# Editing a nanobody against archaeal ribosomal protein eL20

The nanobody covered a largely helical surface of eL20, a protein of the archaeal large ribosomal subunit, where aromatic and aliphatic side chains lay among arginine and lysine. All structures and binding outcomes described here were computed, and none came from an experiment.

Target sequence: MLSIYRVSGKFRMGEFIQKFSIEVIAENEDKAKEYTYSILGSKHKVKRYHIWIQDIQKISPDEAEDPRVAFKYKLLTEGQIVQ

Starting nanobody: QVQLQESGGGLVQAGGSLRLSCAASGSISSIYFMDWDRQAPGKQRELVATITNDGRVLYADSVKGRFTISRDNAKNTVYLQMNSLKPEDTAVYYCNAELDEALVGGNSYWGQGTQVTVSS

Computed backbone of the complex, before any changes:
Amino acid sequence: MLSIYRVSGKFRMGEFIQKFSIEVIAENEDKAKEYTYSILGSKHKVKRYHIWIQDIQKISPDEAEDPRVAFKYKLLTEGQIVQ
Amino acid sequence: QVQLQESGGGLVQAGGSLRLSCAASGSISSIYFMDWDRQAPGKQRELVATITNDGRVLYADSVKGRFTISRDNAKNTVYLQMNSLKPEDTAVYYCNAELDEALVGGNSYWGQGTQVTVSS
Repeated sequence: MLSIYRVSGKFRMGEFIQKFSIEVIAENEDKAKEYTYSILGSKHKVKRYHIWIQDIQKISPDEAEDPRVAFKYKLLTEGQIVQ
Repeated sequence: QVQLQESGGGLVQAGGSLRLSCAASGSISSIYFMDWDRQAPGKQRELVATITNDGRVLYADSVKGRFTISRDNAKNTVYLQMNSLKPEDTAVYYCNAELDEALVGGNSYWGQGTQVTVSS
């Protein structure tokens, strides 16, 4: 059962602290946290211990602000395999 | 790391067809989504078709029934067959590769785009 999670918090990049808010597709909160660490680590080259998740909310597809996430959620939950 | 090369764009009359190709190369071991986006002049980029590595597809309403996305996993190449083209399909079409199903927006790579122009 997949859901969209909005995850926000902060990460350290060098001497700067940056805020983040991202939307991820996950089976549960624990997976959403793991995916958030992976996305930020890959995108910003930051280590997990320099990423602080401050909030995590399950949201409906209609509430998603990232249209790519909303589209991909629909694909993963409603898409048909074409043969 | 991942390089995308699009081809197949051009000028076509309304009602005509084009087939776009996008080949991925480089470090491509885990490409999960391959997407086609388009951007018309003065408009925001729009995702029009997506295919997963296991063949699930989804289309934007504006292209359903007219466009078909397909994928050759052996070549890591995605195709977009565009039929019954309309002038409003005129846009630059971009290929996008997303490496992980859970990491939407994380590791994504874009091609440079190919122009599709549909004349009436």

Residues are numbered sequentially along each chain, without an antibody scheme. One target helix presented Arg68, Phe71, Lys72, Leu75 and Leu76 to the nanobody's CDR loops and framework, while CDR3 also reached a second helical patch around the target's Tyr35 and Ile39. The starting nanobody was the first running best.

## Aspartate 35 to glutamate

Asp35 in CDR1 formed salt bridges with the target's Arg68 and Lys72. Lengthening it to glutamate was predicted to weaken binding, and the mutant could not be placed reliably on the target. Since the charge was unchanged, the extra methylene probably put the carboxylate out of position.

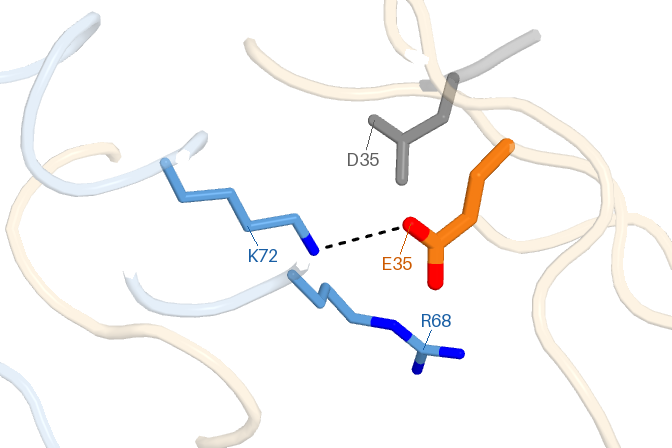
Aspartate 35 to glutamate, with the old side chain in gray, the new one in orange and the target's Arg68 and Lys72 in blue. Here and below, any dashes link polar atoms that lie close in one sampled model; the text follows the consensus of the predictions, so the two can differ.

## Glutamate 101 to isoleucine

Glu101 in CDR3 only grazed the target's Leu76. Isoleucine left predicted binding essentially unchanged and was not kept. It did settle against Leu76, but that hydrophobic contact apparently brought no net gain.

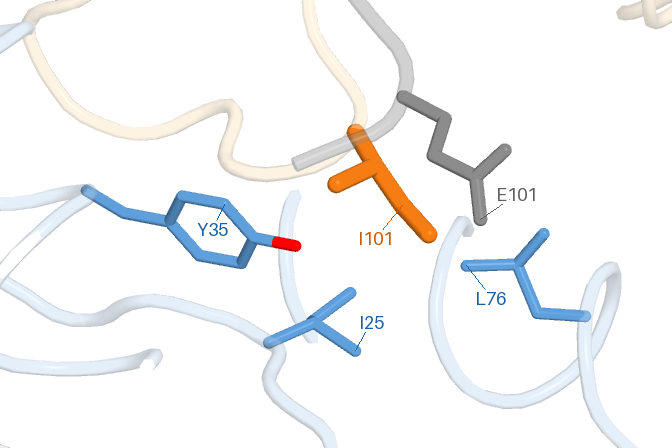
Glutamate 101 to isoleucine, with the target's Ile25, Tyr35 and Leu76.

## Asparagine 96 to methionine

Asn96, at the base of CDR3, lay just within reach of the target's Arg68. Predicted binding held level with methionine, so the running best stood. The new side chain rested against Arg68, but the nanobody's Glu98 lost its salt bridge to that residue, perhaps cancelling the benefit. The nanobody's Lys64 also no longer lay near the target's Lys74.

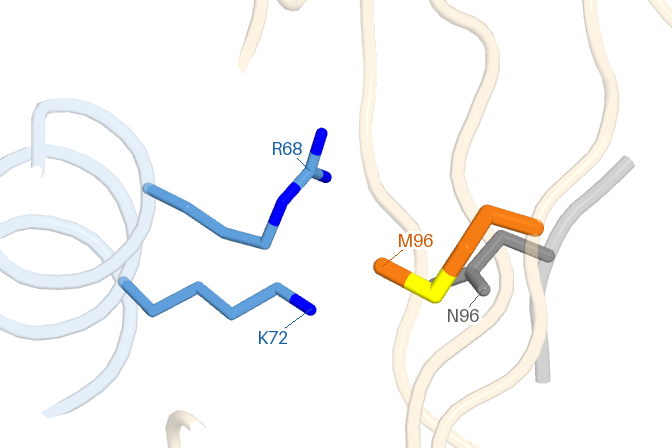
Asparagine 96 to methionine, with the target's Arg68 and Lys72.

## Leucine 58 to glutamine and glycine 106 to proline

Leu58 in CDR2 lay against the target's Phe71, Lys74 and Leu75, while Gly106 in CDR3 brushed its Ile39. Together, the edits were predicted to weaken binding, and no dependable complex emerged. A polar amide may have suited the greasy patch poorly, or proline may have constrained the loop, but the effects could not be separated.

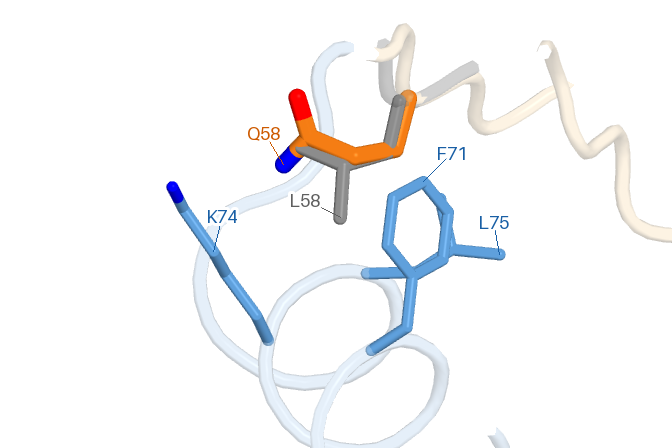
Leucine 58 to glutamine, with the target's Phe71, Lys74 and Leu75.

## Phenylalanine 33 to glutamate and arginine 56 to threonine

Phe33 in CDR1 covered the target's Lys72, Leu75 and Leu76. Arg56 in CDR2 hydrogen-bonded to the target backbone at Leu76 and ran along Gly79, Gln80 and Ile81. The prediction was weaker binding, with the mutant's placement uncertain. Either putting a charge against the leucines or losing the arginine's reach could have been responsible.

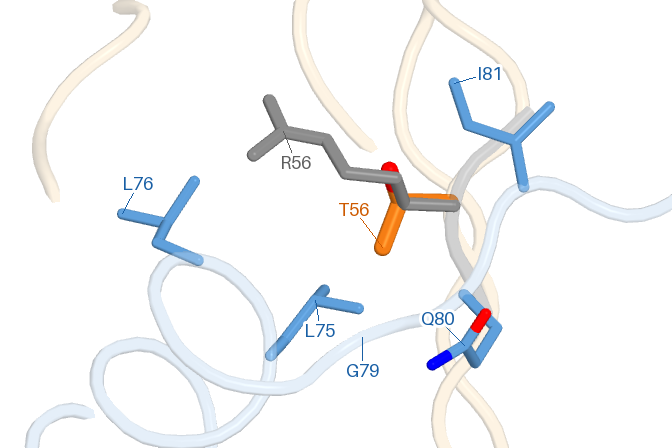
Arginine 56 to threonine, overlaid on the earlier design's pose, with the target's Leu75, Leu76, Gly79, Gln80 and Ile81.

## Threonine 52 to tyrosine

Thr52 in CDR2 sat against the target's Leu75. Tyrosine here was predicted to weaken binding and left no trustworthy contacts to inspect. Its ring was probably too large for the space beside the helix.

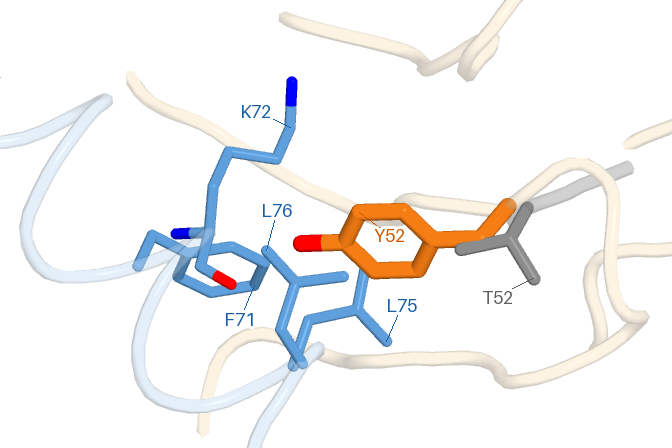
Threonine 52 to tyrosine, overlaid on the earlier design's pose, with the target's Phe71, Lys72, Leu75 and Leu76.

## Tyrosine 32 to glutamate

Tyr32 in CDR1 made only glancing contact with the target's Leu76. Predicted binding weakened with glutamate, and the complex was poorly defined. So light a contact hardly explained the loss, though the ring may have helped shape the loop.

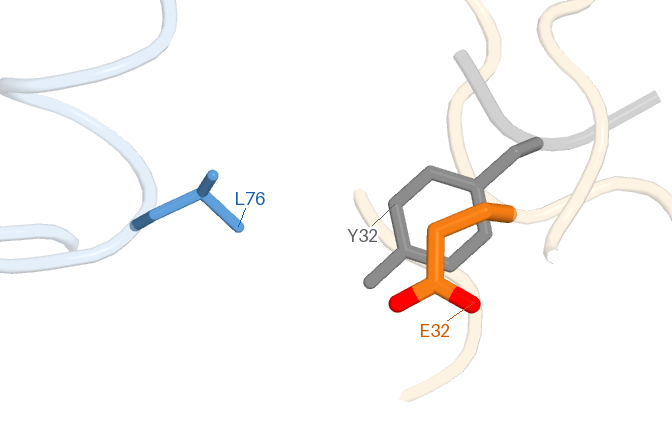
Tyrosine 32 to glutamate, with the target's Leu76.

## Leucine 58 to arginine

In the starting nanobody, still the running best, Leu58 touched the target's Phe71, Lys74 and Leu75. Arginine was predicted to strengthen binding, and this mutant became the running best.

Arg58 kept the same partners, presumably through its aliphatic stem, despite bringing a positive charge near Lys74. Elsewhere, the nanobody's Lys64 no longer approached that lysine, and its Thr50 lost contact with the target's Lys72. These changes did not clearly explain the gain, although attraction to the target's nearby Glu78 may have contributed.

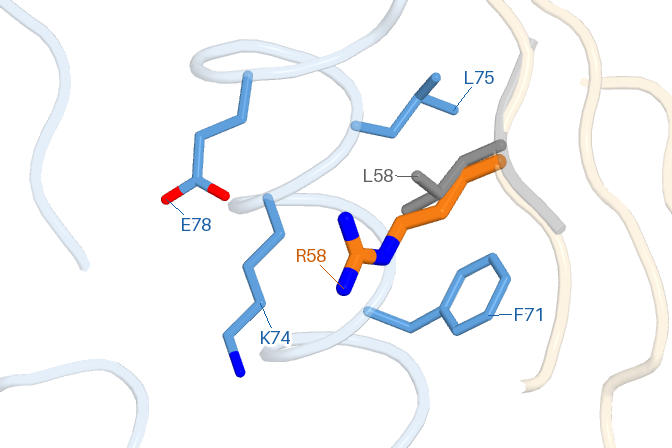
Leucine 58 to arginine, with the target's Phe71, Lys74, Leu75 and Glu78.

## Aspartate 35 to isoleucine and glycine 55 to isoleucine

The nanobody's Asp35 still paired with the target's Arg68 and Lys72, whereas Gly55 in CDR2 now had no consistent partner. This mutant was predicted to bind more weakly and found no convincing orientation. Removing the carboxylate was a plausible cause, but a branched side chain in place of glycine could also have strained CDR2.

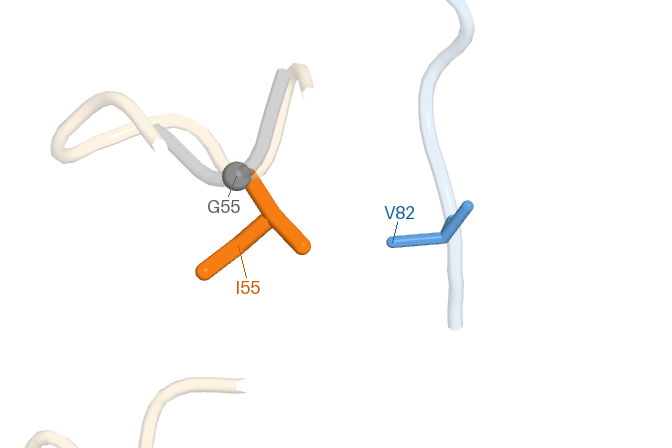
Glycine 55 to isoleucine, with the target's Val82.

## Leucine 103 to methionine

Leu103 in CDR3 rested on the target's Ile39. Methionine made no appreciable difference to predicted binding, and the running best stayed as it was. The new side chain also met Ile39, suggesting that either hydrophobic residue could serve.

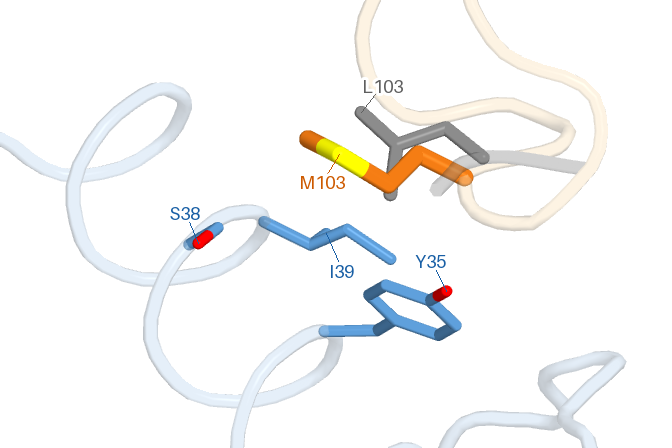
Leucine 103 to methionine, with the target's Tyr35, Ser38 and Ile39.

## Phenylalanine 33 to leucine

The ring of the nanobody's Phe33 spanned the target's Lys72, Leu75 and Leu76. Replacing it with leucine was predicted to weaken binding, and the geometry became uncertain. Hydrophobicity alone seemed insufficient, and the position probably needed a broad, flat face.

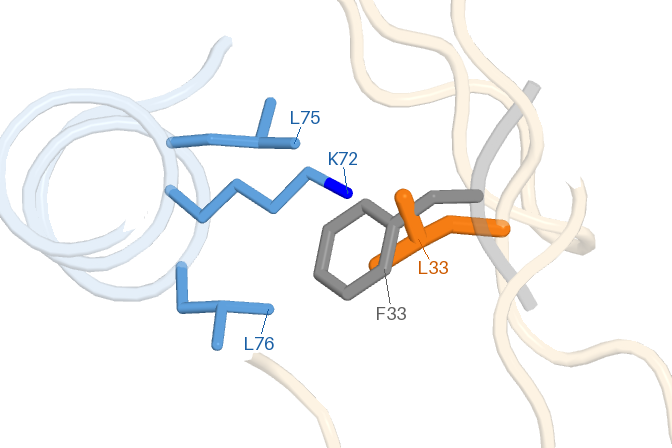
Phenylalanine 33 to leucine, with the target's Lys72, Leu75 and Leu76.

## Threonine 50 to tyrosine

Thr50 in CDR2 contacted the target's Leu75. Tyrosine was predicted to weaken binding severely, with no credible arrangement of the two proteins. As at nanobody position 52, a bulky ring probably could not fit where threonine had approached the helix.

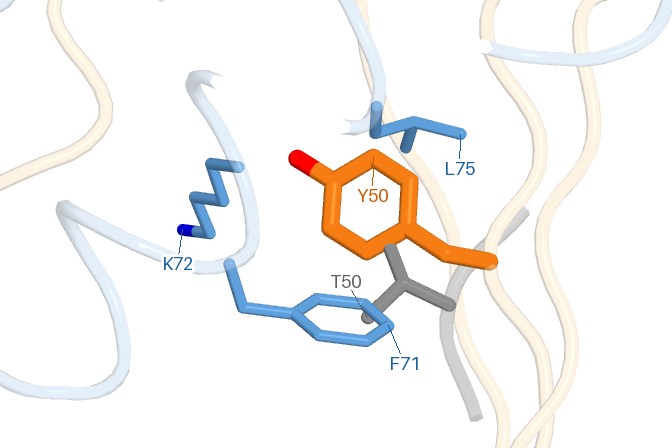
Threonine 50 to tyrosine, with the target's Phe71, Lys72 and Leu75.

## Arginine 58 to phenylalanine

The nanobody's Arg58 lay across the target's Phe71, Lys74 and Leu75, close to the lysine's charge. With phenylalanine, predicted binding weakened sharply and the mutant had no settled position. Although the edit removed a like-charge pairing, a rigid ring may have fitted less readily than either leucine or arginine.

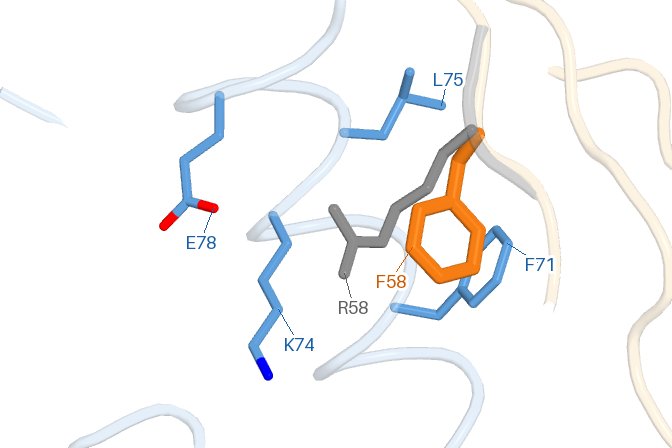
Arginine 58 to phenylalanine, overlaid on the earlier design's pose, with the target's Phe71, Lys74, Leu75 and Glu78.

## Alanine 102 to leucine

Ala102 in CDR3 touched only the target's Tyr35. Leucine was predicted to strengthen binding and joined Arg58 in the running best. It retained Tyr35 and reached the target's Leu2 and Ile25, probably covering hydrophobic surface that alanine had left open. Nearby, the nanobody's Leu103 gained contact with the target's Ser38, while the nanobody's Asn107 lost its hydrogen bond to the target's Ser42.

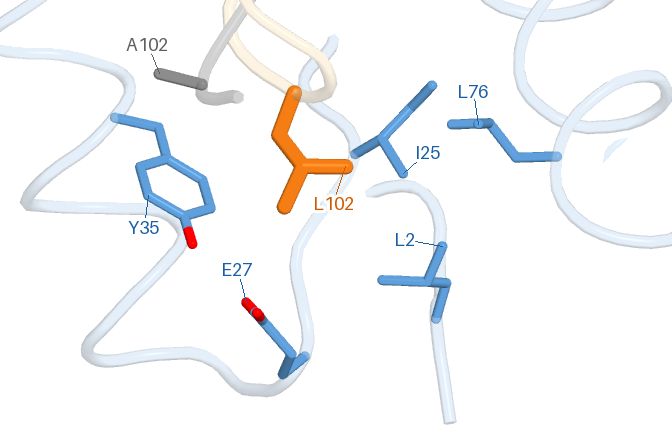
Alanine 102 to leucine, with the target's Leu2, Ile25, Glu27, Tyr35 and Leu76.

## Valine 57 to isoleucine and leucine 103 to methionine

Val57 in CDR2 leaned on the target's Val82, and Leu103 in CDR3 now met its Tyr35, Ser38 and Ile39. The pair strengthened predicted binding, so both edits were carried forward.

Ile57 merely skimmed the target's Leu75, and Met103 kept Tyr35 and Ile39, so the contacts offered no clear explanation. Methionine's earlier neutrality hinted at a role for Ile57, but that comparison predated the neighbouring Leu102.

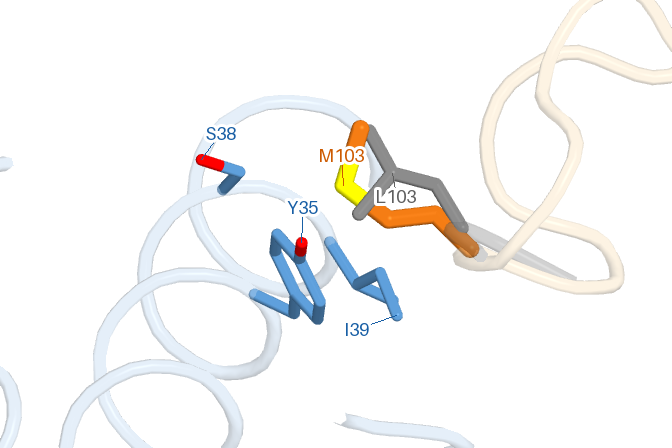
Leucine 103 to methionine, with the target's Tyr35, Ser38 and Ile39.

## Phenylalanine 33 to tryptophan and glycine 106 to arginine

Phe33 in CDR1 still covered the target's Lys72, Leu75 and Leu76, while Gly106 in CDR3 lightly touched its Ile39 and Ser42. These edits were predicted to strengthen binding, and the mutant became the running best.

Trp33 held the same partners with a larger ring. Arg106 lay along the target's Ser38 and Ile39 and made a backbone hydrogen bond to Ser42. In the nanobody, Arg56 also gained contact with the target's Leu75, and Glu98 lost its salt bridge to the target's Arg68. Both larger side chains may have buried more surface, but neither was tested alone.

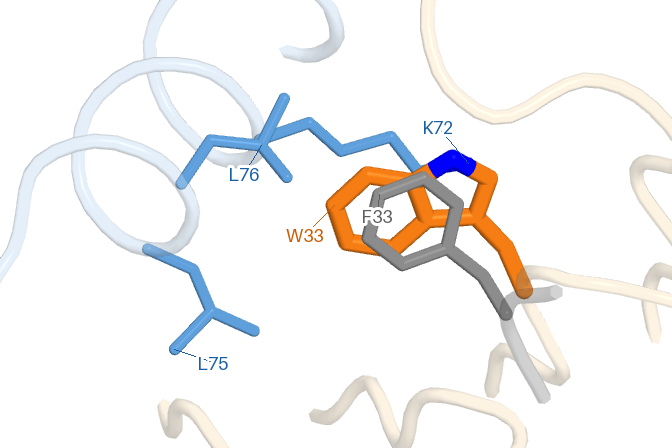
Phenylalanine 33 to tryptophan, with the target's Lys72, Leu75 and Leu76.

## The final nanobody and what the predictions favored

That mutant was the best overall and was predicted to bind far more strongly than the starting nanobody. It carried Trp33, Ile57, Arg58, Leu102, Met103 and Arg106. Its interface was modelled with confidence and included a salt bridge from Arg58 to the target's Glu78.

Final nanobody: QVQLQESGGGLVQAGGSLRLSCAASGSISSIYWMDWDRQAPGKQRELVATITNDGRIRYADSVKGRFTISRDNAKNTVYLQMNSLKPEDTAVYYCNAELDELMVGRNSYWGQGTQVTVSS

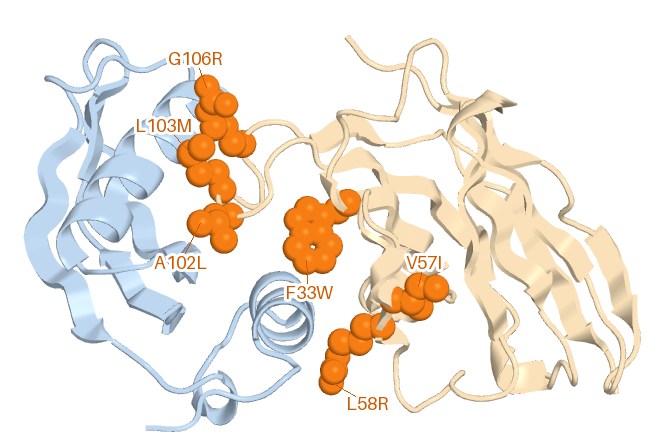
The final complex, with the target in pale blue, the nanobody in pale orange and side chains that differ from the start as orange spheres.

Along the target's basic helix, the predictions favored a short acid at nanobody position 35 facing Arg68 and Lys72, a broad aromatic at 33, and arginine at 58, which combined a flexible nonpolar stem with a charged tip. The framework's Asp37, Leu47 and Trp110 also gathered around the target's Arg68, though they were never varied.

Around the target's Tyr35 and Ile39, the predictions favored hydrophobic CDR3 side chains, with leucine at 102 and leucine or methionine at 103. Arginine at 106 was supported only in combination with Trp33. In the nanobody, they argued against bulky rings at 50, 52 and 58, a longer acid at 35, and giving up the aromatics at 32 and 33.